Student: The target is a helix-turn-helix domain-containing protein from the Vibrio harveyi group: MGVDTAIRMGMAKEKLSSSDMAGRCGVVRSTVSRWVNGKTTPSQEQQKEMAEIFRVKYNSFGGVSIRKSKPTYLD

The starting nanobody is: QVQLQESGGGLVQAGGSLRLSCAASGRTDSIYAVGWFRQAPGTEREFVAAIGWSGGGTYYADSVKGRFTISIDKAKNTVYLQMNSLKPEDTAVYYCAALVVDSDLDIDDYWGQGTQVTVSS

How does it sit?

Tutor: All structures and binding outcomes here are computed predictions, with no assay behind them. Numbering is sequential along each chain. The binder's CDR1, CDR2 and framework cover the target helix around Arg8, Met9, Ala12 and Lys13. CDR3 reaches the target's Met1, Val56, Lys57 and Ser60.

Student: In CDR2, Gly55 only grazes the target's Lys13. What does the mutation G55S do?

Tutor: Predicted affinity increases. Ser55 rests against Lys13 and hydrogen-bonds to its backbone, while its own backbone bonds to the target's Lys15. These links probably outweigh the backbone hydrogen bonds lost at binder positions 54 and 57. This candidate becomes the parent sequence.

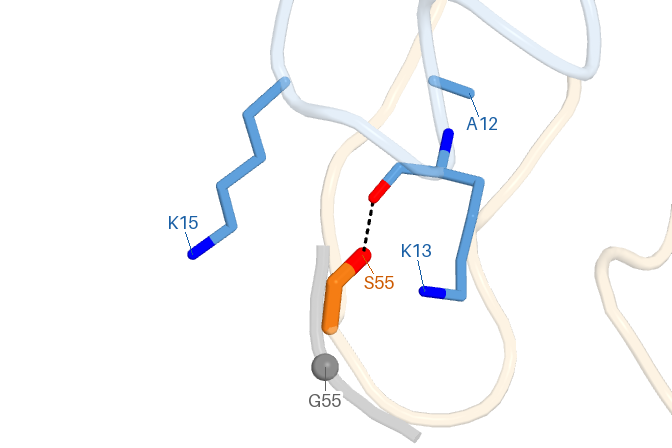
G55S beside target Ala12, Lys13 and Lys15, with the old side chain gray, the new one orange and target residues blue. In every panel, a dashed line is a polar contact in that particular model; only those that persist from model to model count as bonds in the text.

Student: Nearby, Gly57 brushes the target's Ala12 and Lys15. What about G57Q?

Tutor: It comes out far behind in the prediction, with no reliable binding pose. CDR2 may need glycine's small size or backbone freedom here.

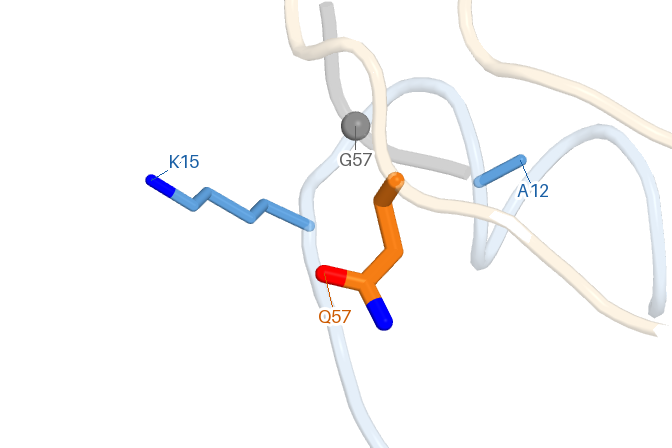
G57Q beside target Ala12 and Lys15.

Student: In CDR3, Val101 and Leu105 touch the target's Val56, and Leu105 also meets Arg55 and bonds backbone to backbone with Lys57. And V101W with L105H?

Tutor: Predicted affinity hardly moves, so the parent sequence stays. His105 keeps the Val56 and Lys57 contacts and hydrogen-bonds to Arg55's backbone, but Trp101 only skims the target. The changes may offset each other.

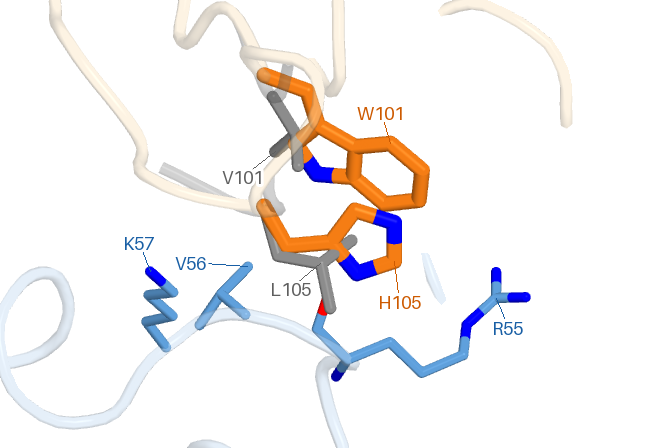
V101W and L105H beside target Arg55, Val56 and Lys57.

Student: CDR2's Tyr59 lies against the target's Arg8, Met11 and Ala12. How does Y59Q fare?

Tutor: It is predicted to stabilize the complex and is carried forward. Gln59 retains Met11 and Ala12. The contacts show no gain that explains this, though a slimmer, flexible side chain may suit the helix better than a ring.

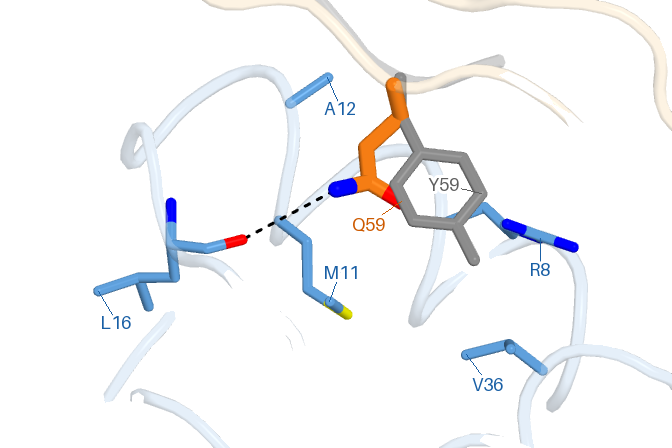
Y59Q beside target Arg8, Met11, Ala12, Leu16 and Val36.

Student: CDR3's Asp109 touches the target's Met1. What happens with D109E?

Tutor: The prediction is about level, and Asp109 stays. Glu109 adds a hydrogen bond to Met1's backbone, perhaps worth little at a mobile chain end.

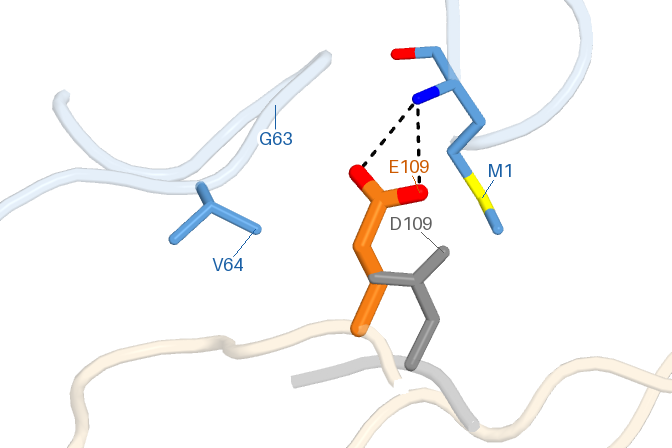
D109E beside target Met1, Gly63 and Val64.

Student: CDR1's Tyr32 contacts the target's Gly10 and Lys13 and hydrogen-bonds to Phe54's backbone. CDR2's Gly52 grazes Ala12 and Lys13. What of Y32N with G52N?

Tutor: Predicted affinity decreases sharply, and no dependable pose emerges. Losing the ring or crowding the helix could each be responsible.

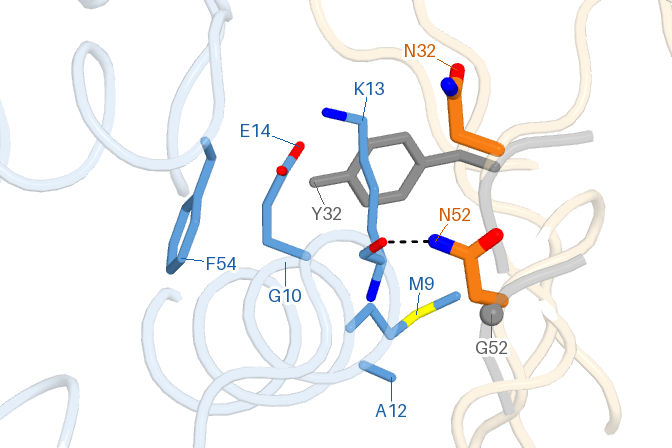
Y32N and G52N beside target Met9, Gly10, Ala12, Lys13, Glu14 and Phe54.

Student: And L105H alone, where leucine touches the target's Val56 and bonds to Lys57's backbone?

Tutor: Predicted affinity is essentially unchanged, so leucine remains. His105 preserves both contacts and again bonds to Arg55's backbone. The backbone pairing with Lys57, available to either residue, may matter more than the side chain.

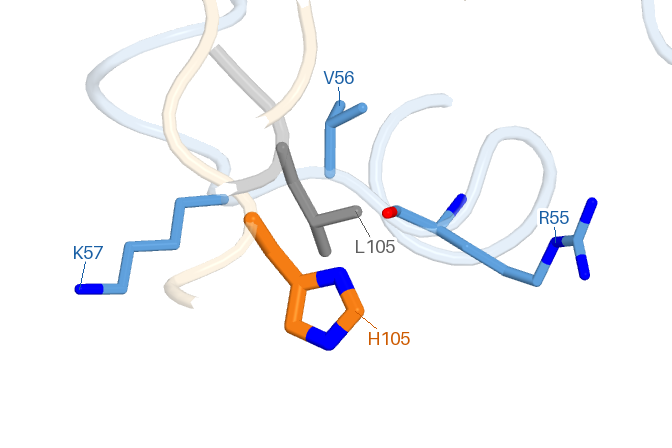
L105H beside target Arg55, Val56 and Lys57.

Student: Back at Gly57, lightly touching the target's Ala12 and Lys15, what does G57S give?

Tutor: It is predicted to destabilize the complex severely. Ser57 leans on Lys15, while the binder's Ser55 loses its bond to Lys15 and its packing against Lys13, despite gaining a bond to Ala12. Even a small side chain seems to disturb the loop.

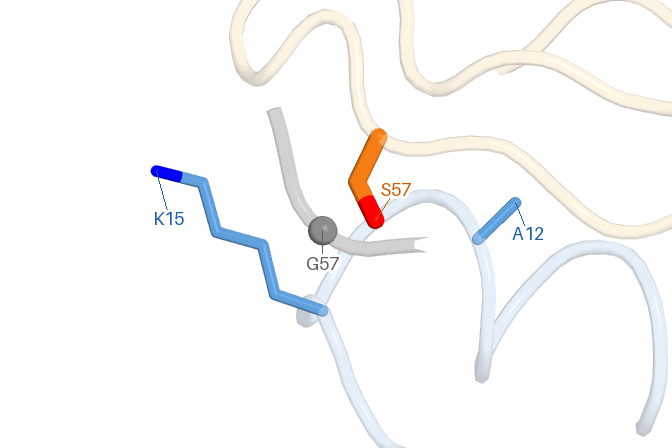
G57S beside target Ala12 and Lys15.

Student: In CDR3, Asp104's backbone hydrogen-bonds to the target's Lys57, and Asp106 bonds to Ser60. How about D104L with D106E?

Tutor: The pair comes out roughly even in the prediction and is not kept. Glu106 forms a salt bridge with Lys57, but the Ser60 bond disappears and Leu104 makes only glancing contact, plausibly an even trade.

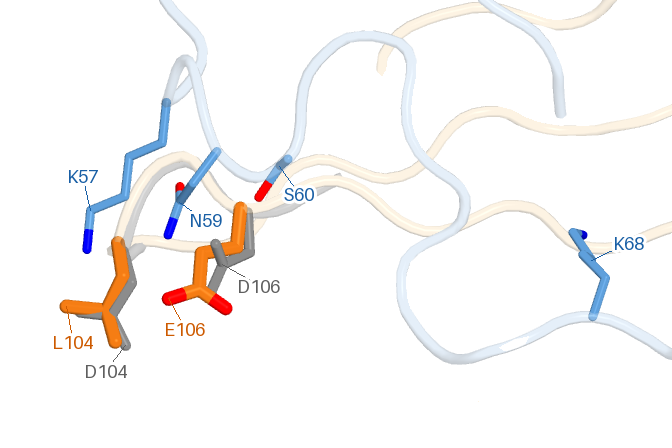
D104L and D106E beside target Lys57, Asn59, Ser60 and Lys68.

Student: What about G52L, at the glycine skimming the target's Ala12 and Lys13?

Tutor: Predicted affinity decreases steeply, without a trustworthy pose. This mutation alone is enough, suggesting that the light contact reflects a gap too tight for a larger residue.

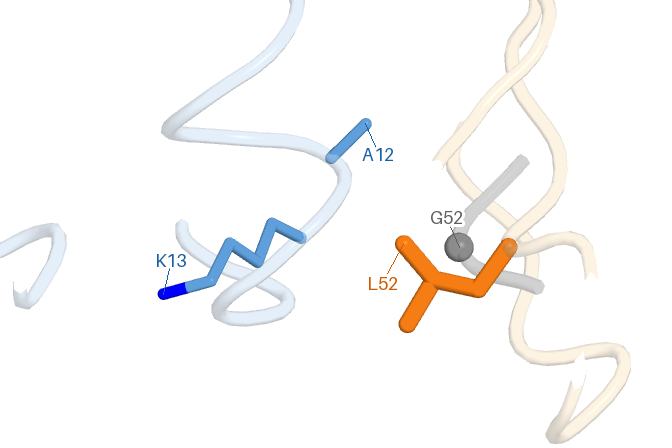
G52L beside target Ala12 and Lys13.

Student: Ser55 has its links to the target's Lys13 and Lys15. What does S55A do?

Tutor: It comes out behind in the prediction. Ala55 hardly reaches either lysine. With no hydroxyl, its side chain cannot bond to Lys13's backbone, which likely explains the loss.

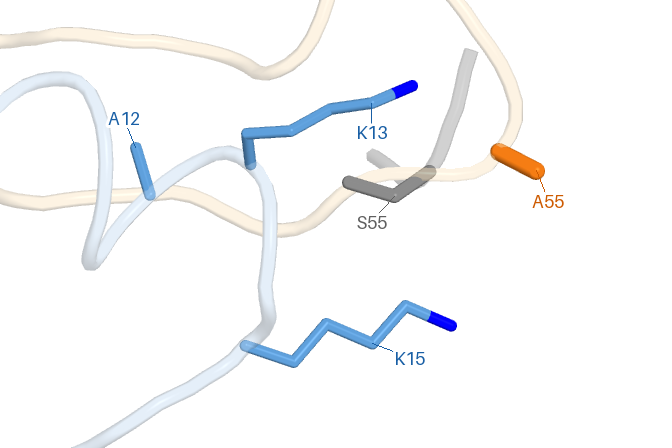
S55A beside target Ala12, Lys13 and Lys15.

Student: CDR2's Ala50 brushes the target's Met9 and Ala12, and Gly52 brushes Ala12 and Lys13. And A50V with G52Y?

Tutor: The pair is predicted to destabilize the complex greatly, leaving no credible pose. Crowding at 52 would fit the leucine result, but Val50's share is unknown.

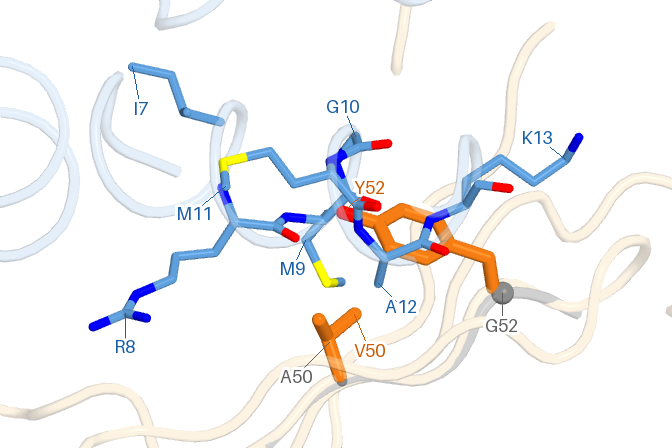
A50V and G52Y, laid onto the earlier pose, beside target Ile7 through Lys13.

Student: What about D104E, where aspartate's backbone bonds to the target's Lys57?

Tutor: Predicted affinity holds steady, and the parent sequence stands. Glu104 only brushes Lys57, so that bond appears dispensable.

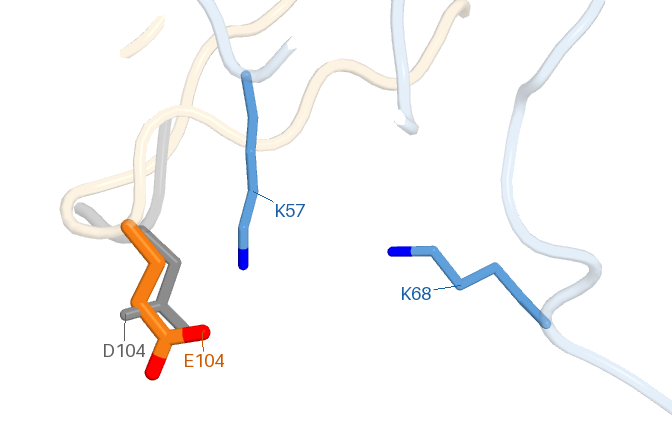
D104E beside target Lys57 and Lys68.

Student: In CDR3, Leu99 touches the target's Met1 and Met9, and Ile107 touches Val56, Ser60 and Phe61. What follows from L99W with I107A?

Tutor: This candidate comes out ahead in the prediction and becomes the parent sequence. Trp99 keeps both methionines and also reaches Gly10, Phe54 and Val56, while Ala107 bonds to Ser60 through its backbone. The broad ring probably covers this hydrophobic patch better, and alanine may make room, but neither mutation is tested alone.

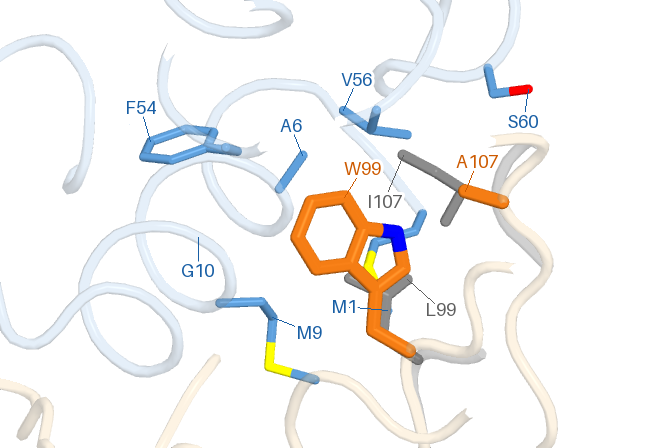
L99W and I107A beside target Met1, Ala6, Met9, Gly10, Phe54, Val56 and Ser60.

Student: Asp106 now has a salt bridge to the target's Lys57, and Gly52 still skims Ala12 and Lys13. How do G52E and D106N fare together?

Tutor: Predicted affinity decreases drastically, and the pose is uncertain. Asparagine lacks the charge for a salt bridge, but crowding at 52 could suffice by itself.

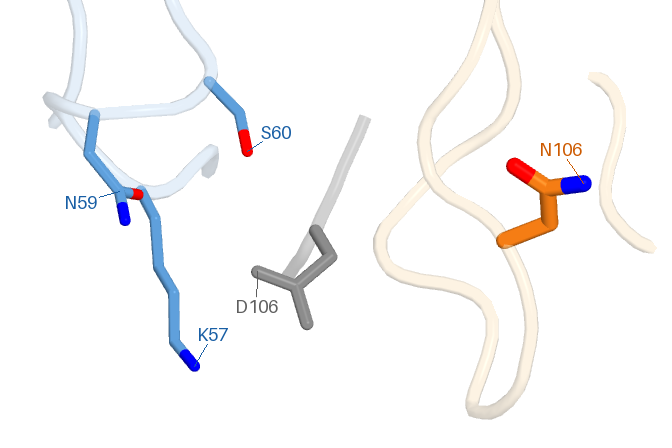
D106N, laid onto the earlier pose, beside target Lys57, Asn59 and Ser60.

Student: Gln59 currently meets the target's Arg8, Met11 and Ala12. What about Q59W?

Tutor: It is predicted to destabilize the complex. Trp59 touches Arg8 and Val36 but gives up Met11 and Ala12. As with tyrosine, a bulky ring seems to fit less well than glutamine.

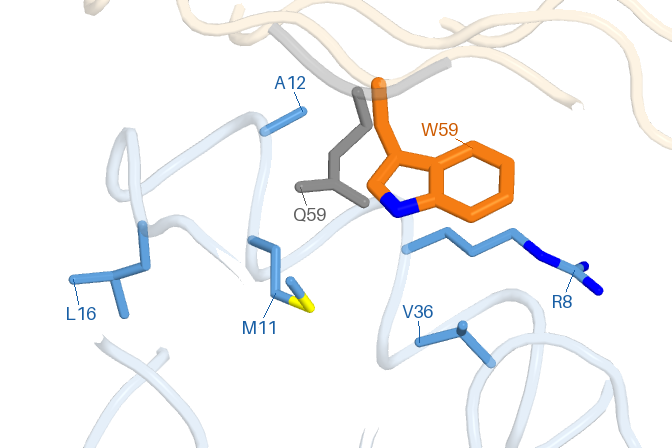
Q59W beside target Arg8, Met11, Ala12, Leu16 and Val36.

Student: In this parent sequence, Ser55 bonds to the backbone of the target's Ala12 and Lys13. What does S55A do here?

Tutor: Predicted affinity decreases again. Ala55 loses both bonds and merely grazes Lys13 and Lys15, further evidence that the hydroxyl matters.

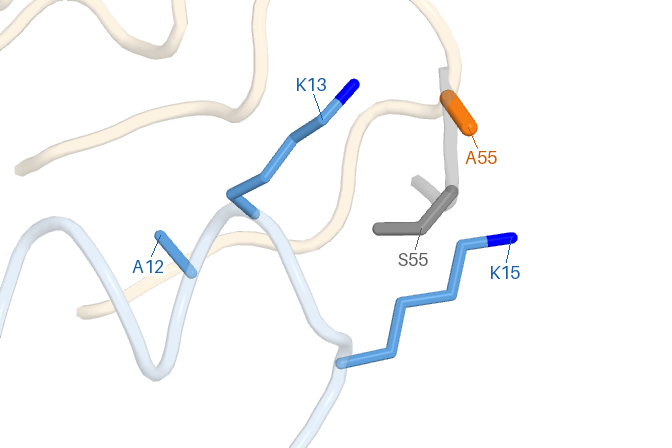
S55A beside target Ala12, Lys13 and Lys15.

Student: Tyr32 now touches the target's Lys13 and bonds to Arg55's backbone, while Ala50 brushes Met9 and Ala12. And Y32S with A50L?

Tutor: The candidate comes out behind in the prediction. Ser32 keeps Lys13 but loses the bond. Leu50 presses against Arg8 and Met9, while the binder's Gln59 leaves Met11 and Ala12. Either the shorter reach or the added bulk could be the cause.

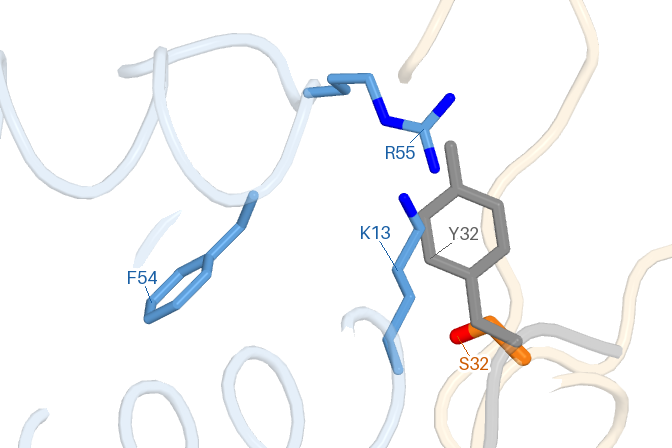
Y32S beside target Lys13, Phe54 and Arg55.

Student: What if that same Tyr32 mutation, Y32S, accompanies G57V, at the glycine near the target's Ala12 and Lys15?

Tutor: Predicted affinity decreases heavily. Ser32 again loses the Arg55 bond. Val57 contacts Ala12 and Lys15, but the binder's Ser55 loses its bond to Lys13. This fits the other substitutions at 57, although the two effects cannot be separated.

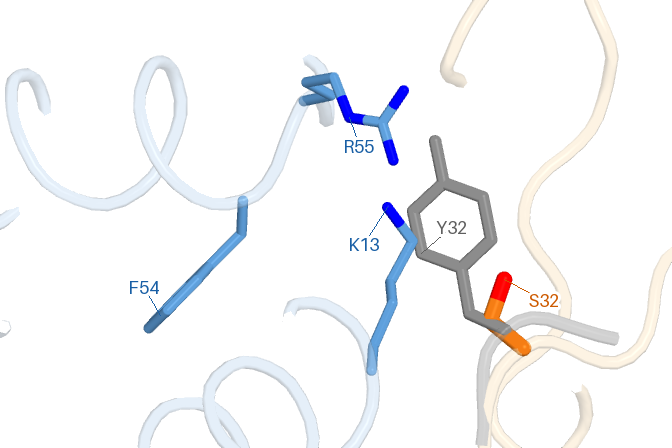
Y32S beside target Lys13, Phe54 and Arg55.

Student: Which design is best overall?

Tutor: The one carrying G55S, Y59Q, L99W and I107A, which comes out far ahead of the start, with a confidently predicted interface: QVQLQESGGGLVQAGGSLRLSCAASGRTDSIYAVGWFRQAPGTEREFVAAIGWSSGGTQYADSVKGRFTISIDKAKNTVYLQMNSLKPEDTAVYYCAAWVVDSDLDADDYWGQGTQVTVSS

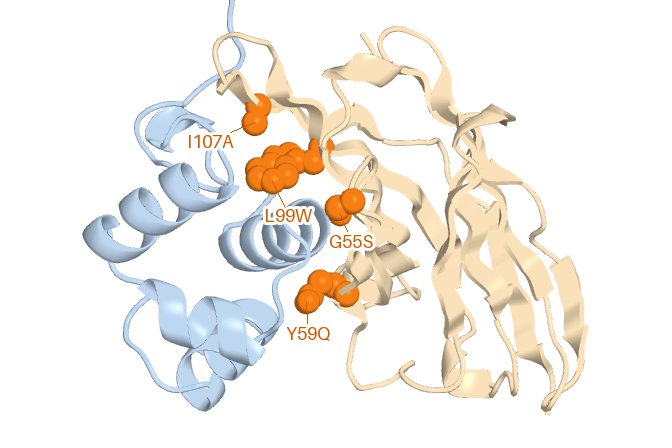
The final complex, target pale blue and binder pale orange, with side chains that differ from the start as orange spheres.

Student: So what does this target want from a binder?

Tutor: Along the target helix from Arg8 to Lys13, the predictions favor a close fit: glycine at binder positions 52 and 57, serine at 55 to bond with the backbone, and glutamine at 59. Tyr32 and Ala50 are best retained, though they are only changed in pairs.

For the hydrophobic patch of target Met1, Met9, Phe54 and Val56, they favor Trp99 together with a small Ala107. The target's Lys57 is met by the backbone of binder position 105 and an acidic side chain at 106, while the changes tried at 101, 104, 105 and 109 make little predicted difference.

Above all, they argue against replacing the glycines at 52 and 57, and also against removing the hydroxyl at 55 or placing a large ring at 59.